Scientist: The target is a thioesterase domain-containing protein from Desulfovibrio: MNDYLTAVMRDTQDVNPVLNHLGIRVEQAENGTARLRLDASEHVAQGAGMTAGGIIATLLDEAMAHAVLSALNGHTRTATIDMHVQYLSGVRPGTVLHAEAQVVKNGSSIAFVRAQATTPQGKVAATATASFFLS

The starting nanobody, numbered sequentially rather than by an antibody scheme, is: QVQLVESGGGLVQAGGSLRLSCAASGYGIDRYNFGWFRQAPGKEREGVAAMSSSGRITLYADSVKGRFTISRDKGKNTVYLQMDSLKPEDTATYYCAAWTLSDDPGSKVQWGQGTQVTVSS

Predicted structure:
Amino acid sequence: MNDYLTAVMRDTQDVNPVLNHLGIRVEQAENGTARLRLDASEHVAQGAGMTAGGIIATLLDEAMAHAVLSALNGHTRTATIDMHVQYLSGVRPGTVLHAEAQVVKNGSSIAFVRAQATTPQGKVAATATASFFLS
Amino acid sequence: QVQLVESGGGLVQAGGSLRLSCAASGYGIDRYNFGWFRQAPGKEREGVAAMSSSGRITLYADSVKGRFTISRDKGKNTVYLQMDSLKPEDTATYYCAAWTLSDDPGSKVQWGQGTQVTVSS
């Protein structure tokens, strides 16, 4: 287990400030997969009262990054090269989103990853794919 | 999809420079992310540089950072790797690769055939 991944999954963590700021927790990260939770409070809502699309994109990007970090295989760092997000359903404040990410191909310092964010009812709010550079 | 042909490899003395070219055909290069990879005999292929499809994000392996530069010329539909301050450890076959994101990411990475770079001490 990566030392960062051990630390970030503790009940109280100080190794990833953006997760704390946004109300995101890392629940699981291992074997090229990750599950993150967003408590979609009023503080992440945009002006029309729905959870901001950019916050959902941050949740998906972090989920995919944690999936990559759980399968670094000799590398120590990763960076997003590009990400594509598709928004499928609005998310009201007061609910939880779970993002699940999976590395679908990890080759030669490039990881290809997908993720989706779902509500407790099983509705897919958004999907993403990305490529990551490993260094 | 896109077809890639590398050129510009050769024999060079340590401290020297080479510029590799990756000529693309079939589609415009601004549709693709690009990477340069290398493989020495008996070693696994490793990524050395990457460029996002916009051309705005460039990333480098630590071993080449500051010495290698990825760039492109849309008019020539070509991606480059400028390699300066070459070391014998840079000896490898160099490959370019192109990909886009899809609902099945990583399934359609296009590779060139490779060009040999040999750095003598």

Colleague: Every structure and every change in binding here is a computed prediction, not a measurement.

Scientist: What does I57->R + S102->T do to the strength of the complex?

Colleague: It is predicted to strengthen it, so this variant becomes the incumbent, the design that later mutations build on. In the binder's CDR2, I57 has no stable contact, whereas R57 hydrogen-bonds to the backbone of target T80. Binder A50 and L59 also settle against target I81. In CDR3, residue 102 only grazes target T129 as either serine or threonine. Arginine's long reach and hydrogen-bond donors make it the likelier contributor, though the mutations are not separated.

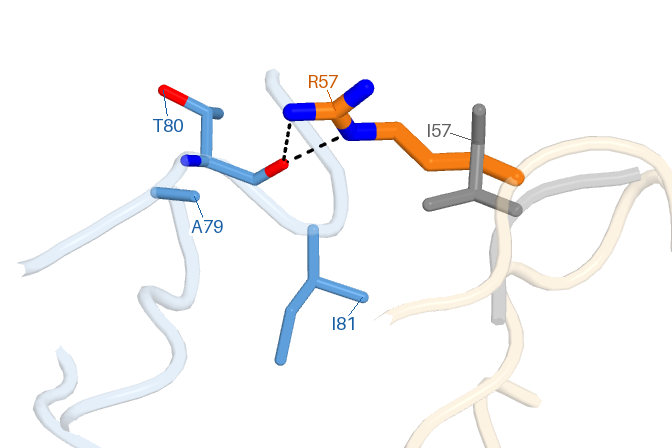
I57->R beside target A79, T80 and I81, with the old side chain gray, the new one orange and target residues blue. Here and below, any dashes link polar atoms that lie close in one sampled model; the discussion ignores those that don't recur across predictions.

Scientist: Any binding penalty from A50->R + L101->I + T102->W?

Colleague: Yes, a large predicted penalty, so the incumbent stays. Its A50, in CDR2, sits against target I81 and F133, while its L101, in CDR3, lies across target D82, M83, H84, A130 and S131. The variant cannot be placed reliably on the target, so its contacts are unknown. A long, charged arginine may not fit where alanine meets hydrophobic side chains, but any of these mutations could be responsible.

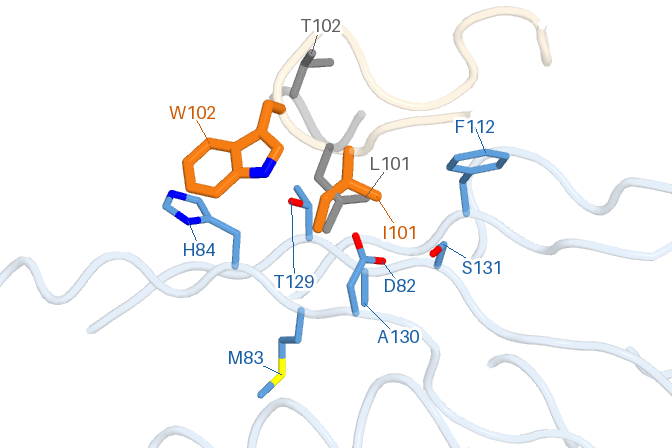
L101->I and T102->W with target D82, M83, H84, F112 and T129 to S131.

Scientist: Does N33->G tend to improve or spoil binding?

Colleague: It seems to do neither in the predictions, and the incumbent keeps N33. This CDR1 asparagine touches target I81 and hydrogen-bonds to target D82, which glycine hardly reaches. Binder L59 also loses contact with target A79. However, the backbone of binder S53 picks up a hydrogen bond to D82, which may offset the losses.

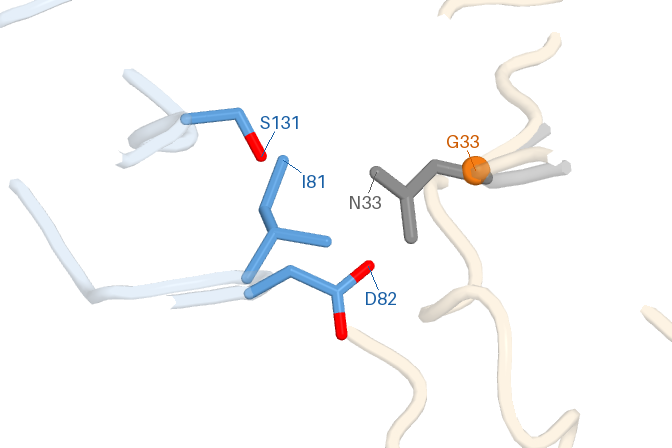
N33->G near target I81, D82 and S131.

Scientist: How does W99->Y + P105->S + V109->F affect recognition of the target?

Colleague: Predicted recognition improves, and all three CDR3 mutations enter the incumbent. Y99 keeps tryptophan's contact with target F112 and its hydrogen bond to target S131, but lets go of target I81 and I110. Binder F109 covers I110 as well as F112, where valine reaches only F112. S105 retains proline's contact with target V104 but not those with target F112 and T129.

Elsewhere, binder R45 gains a backbone hydrogen bond to target S108, while binder N33, F37 and G106 lose contacts with target I81, S108 and K105, respectively. Aromatic rings at both 99 and 109 may suit the hydrophobic I110 and F112 surface, but no single mutation can take the credit.

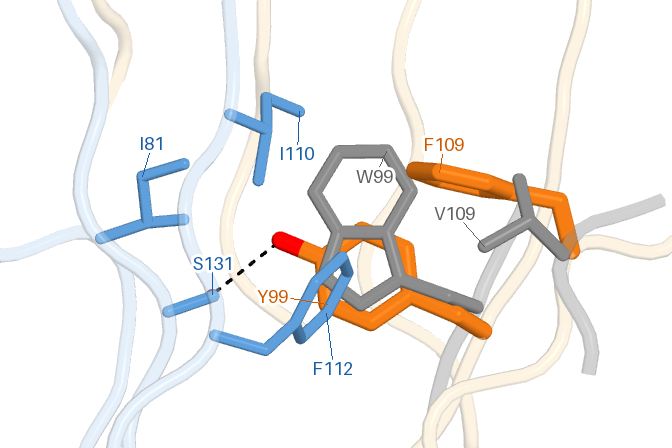
W99->Y and V109->F with target I81, I110, F112 and S131.

Scientist: Would ordering S52->Y give me a better binder than I have now?

Colleague: No, it is expected to be far worse, so S52 stays. This small CDR2 residue rests against target I81. With tyrosine there is no trustworthy model of the complex to inspect, but a reasonable inference is that the site lacks room for a ring.

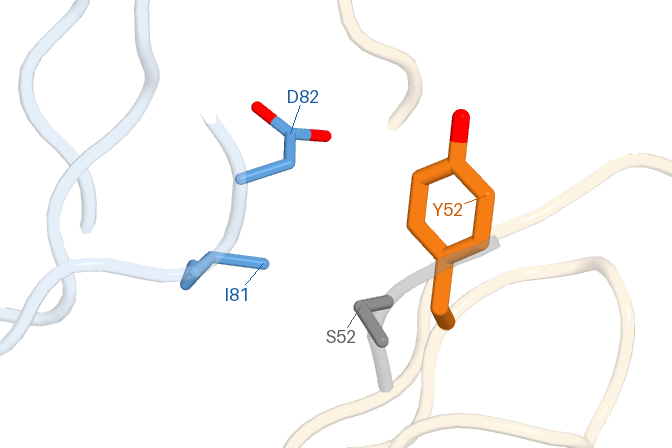
S52->Y beside target I81 and D82.

Scientist: What happens to the strength of the complex with G106->E?

Colleague: Its computed strength rises, and E106 joins the incumbent. Glycine at this CDR3 position has no lasting contact. Glutamate nestles against target G107 and S108, hydrogen-bonding to the S108 side chain and to the backbone of target S108, S109 and I110. A carboxylate is a good partner for a loop's exposed backbone NH groups, which probably explains the gain. Binder N33 also gains a hydrogen bond to target D82, and binder S105 comes against target K105.

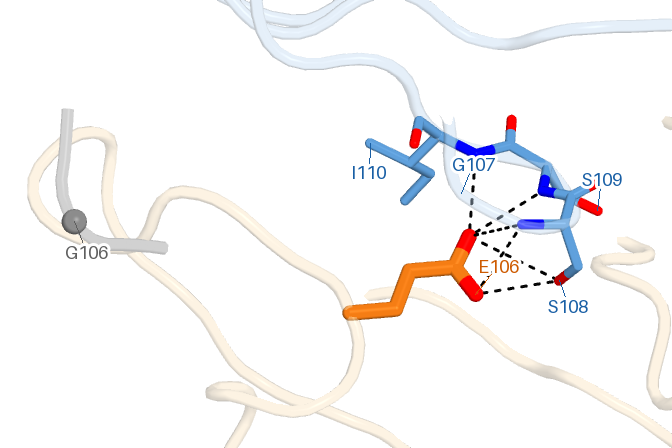
G106->E at target G107, S108, S109 and I110, with the old binder laid onto the new pose.

Scientist: Is there a binding penalty for E106->Y?

Colleague: Yes, a penalty is predicted, and the incumbent keeps glutamate. Tyrosine still hydrogen-bonds to the target's S108 side chain and its S109 and I110 backbone. It loses the bond to the S108 backbone and the close fit against G107 and S108, although binder D104 gains contact with target V104. A neutral hydroxyl on a bulky ring seems only a partial substitute for the carboxylate.

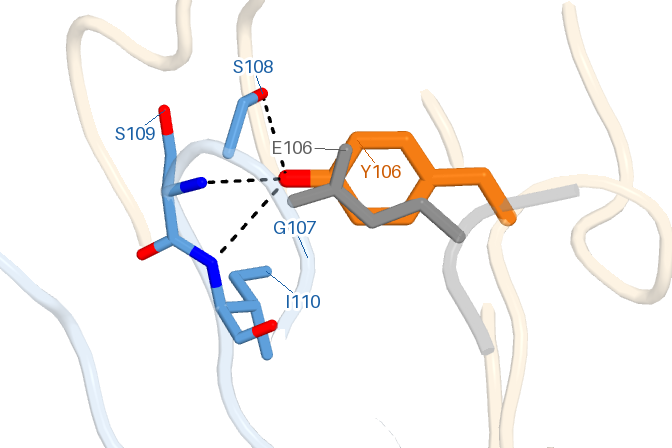
E106->Y with target G107 to I110.

Scientist: Could you tell me whether D104->V improves or spoils binding?

Colleague: Apparently neither, as modelled, so D104 remains. This CDR3 aspartate only brushes target V104, K105, F112 and R114. Valine does much the same, without reaching R114. With so little contact, the charge at binder position 104 seems to matter little.

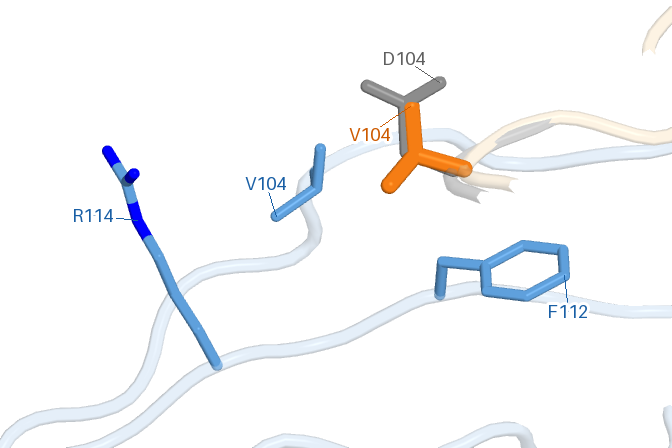
Binder D104->V near target V104, F112 and R114.

Scientist: Help me understand the effect of R57->I + T100->I + D104->A on recognition.

Colleague: Recognition is predicted to suffer, and the incumbent is unchanged. Going back to isoleucine at 57 removes the hydrogen bond to the target's T80 backbone and that position's contact with target I81, though binder N33 now touches I81. CDR3 positions 100 and 104 only skim the target before and after. That makes losing arginine the likeliest cause, consistent with the earlier gain when it arrives, although neither variant isolates it.

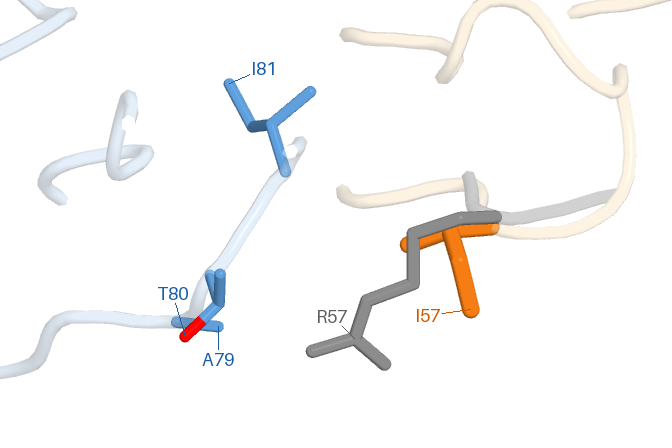
R57->I beside target A79, T80 and I81.

Scientist: Would I get a better binder by ordering D104->E?

Colleague: No, the prediction is an equivalent binder, and it is not carried forward. Where aspartate makes only glancing contact, the longer glutamate lies against target V104 and F112 and forms a salt bridge with target R114. Those contacts alone do not explain the flat outcome. The cost of desolvating and immobilising a flexible, charged side chain may cancel the benefit.

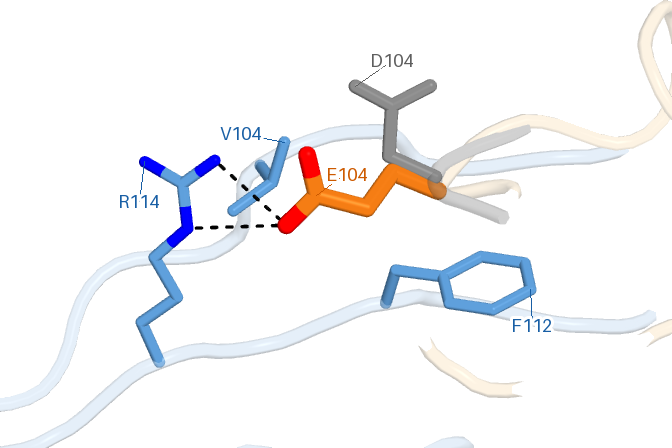
Binder D104->E with target V104, F112 and R114.

Scientist: What does S105->Y do to the strength of the complex?

Colleague: It weakens the modelled complex, so S105 stays. Serine at this CDR3 position sits against target K105, whereas tyrosine lies on target R114 and T129. Next door, binder E106 loses its contact with target G107 and its hydrogen bonds to the side chain and backbone of target S108. The ring appears to shift CDR3, gaining contacts of its own at the expense of more valuable ones.

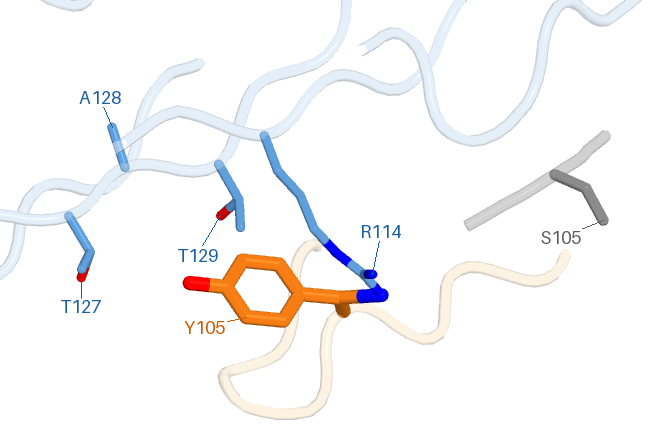
S105->Y near target R114 and T127 to T129, with the old binder laid onto the new pose.

Scientist: Does S52->F + R57->Y + D103->E carry any binding penalty?

Colleague: Yes, a large one by prediction, and the incumbent stands. F52 contacts target D82 in place of I81. Y57 preserves arginine's hydrogen bond to the target's T80 backbone and its contact with I81. CDR3 residue 103 merely grazes target F112 either way, and binder E106 adds contact with target I110. Little in these contacts accounts for so large a drop. Since S52->Y alone also fares very badly, a ring at 52 is the leading suspect.

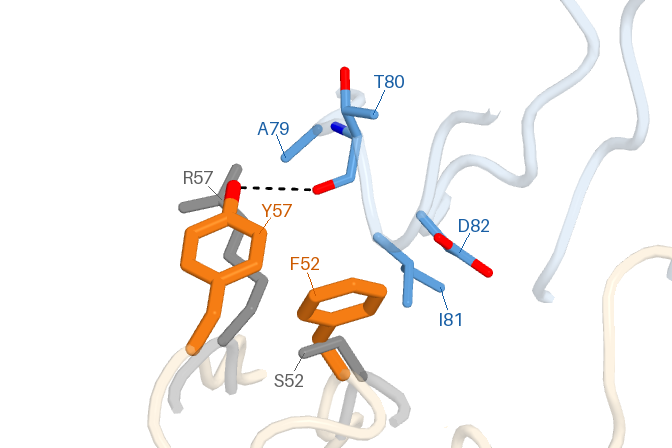
R57->Y and S52->F with target A79, T80, I81 and D82.

Scientist: Is L101->F + D103->E likely to improve binding or spoil it?

Colleague: It tends to spoil predicted binding, so neither mutation is kept. Leucine fits against target D82, M83, A130 and S131, while phenylalanine rests on target H84 instead. Binder N33 loses its packing against D82, and binder S52 and R57 lose theirs against target I81, though binder D104 gains contact with target V104. Residue 103 remains peripheral. The ring probably cannot occupy leucine's place and disturbs the neighbouring loops, but its effect is not isolated.

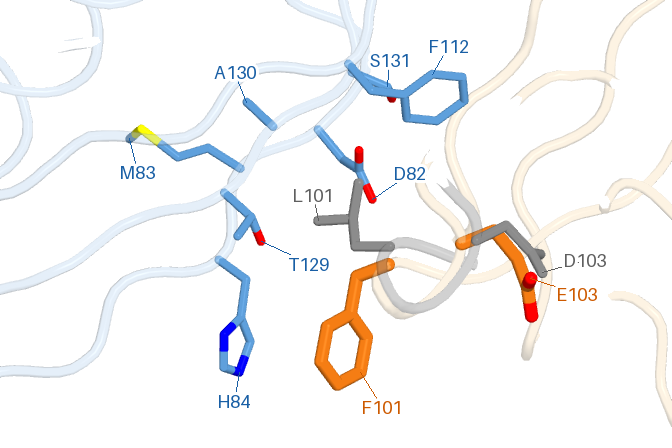
L101->F and D103->E with target D82 to H84, F112 and T129 to S131.

Scientist: How well is the target recognised after Y99->W + T102->S + E106->D?

Colleague: Less well, according to the prediction, so the incumbent holds. Both rings at 99 touch target I110 and F112 and hydrogen-bond to target S131, with tryptophan trading packing at S131 for target I81. Residue 102 has no persistent contact in either form. D106 loses glutamate's whole hold on target G107 to I110.

Binder F37 gains contact with target S108, while binder N33, A50 and S105 lose packing against target D82, I81 and K105, respectively. Aspartate keeps the charge but is one carbon shorter, so insufficient reach is a plausible cause, though the other mutations may contribute.

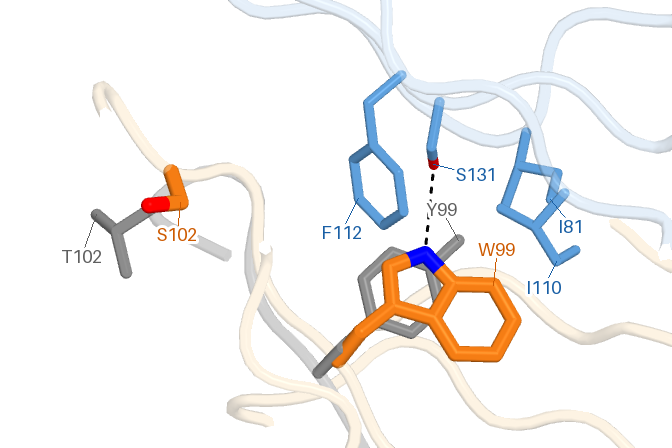
Y99->W and T102->S with target I81, I110, F112 and S131.

Scientist: Would ordering L59->Q + D104->I + E106->Q give me a better binder?

Colleague: No, a worse one is predicted, and the incumbent stays. In CDR2, Q59 keeps leucine's contacts with target A79 and F133, but exchanges target I81 for a hydrogen bond to the target's T80 backbone. Residue 104 still hardly touches anything. Q106, like tyrosine, keeps the hydrogen bonds except that to the target's S108 backbone, and loses the fit against target G107 and S108.

Binder R57 also shifts its packing from I81 to T80, and target D82 gains contact with binder S52 while losing binder L101. Removing the charge at 106 and making 59 polar could both contribute.

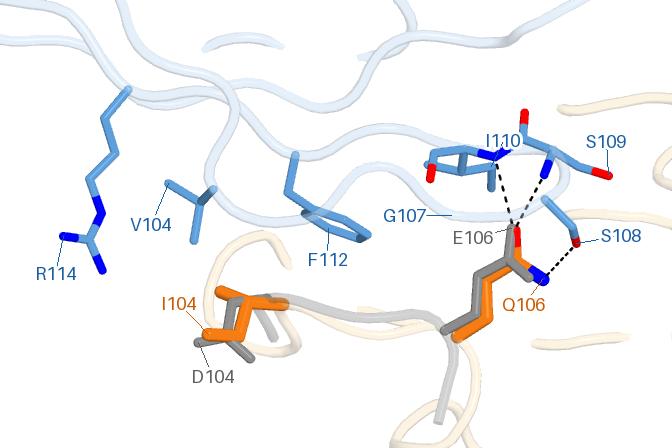
E106->Q and D104->I with target V104, G107 to I110, F112 and R114.

Scientist: Which design comes out best overall?

Colleague: The incumbent carrying I57->R + W99->Y + S102->T + P105->S + G106->E + V109->F. Its predicted binding is far better than the starting design's, with moderate confidence in the modelled interface. Its sequence is: QVQLVESGGGLVQAGGSLRLSCAASGYGIDRYNFGWFRQAPGKEREGVAAMSSSGRRTLYADSVKGRFTISRDKGKNTVYLQMDSLKPEDTATYYCAAYTLTDDSESKFQWGQGTQVTVSS

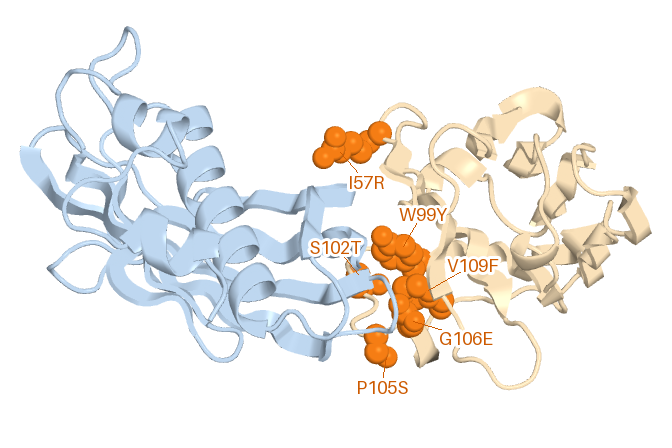
The whole final complex, with the target pale blue, the binder pale orange and side chains that differ from the start as orange spheres.

Scientist: So what does this target want from a binder?

Colleague: The predictions most clearly favor glutamate at binder position 106, apparently for having both the charge and the reach to engage target G107 to I110. They also favor aromatic Y99 and F109 over target I110 and F112, and the hydrogen-bond donor R57 at the target's T80 backbone, though these gains come from combined mutations.

Around target I81 and F133, the favored design keeps small residues at binder 50 and 52 and hydrophobic L59, while binder L101 fits beside target M83 and A130. Its framework adds backbone hydrogen bonds from R45 and G47 to target S108 and S109, and a salt bridge from D62 to target R77, none tested by mutation.

The predictions argue against rings at 52, 105 or 106 and, less directly, against arginine at 50, phenylalanine at 101, or a shorter or uncharged stand-in for E106. They show no benefit from valine or glutamate at binder 104, even when the latter adds a salt bridge.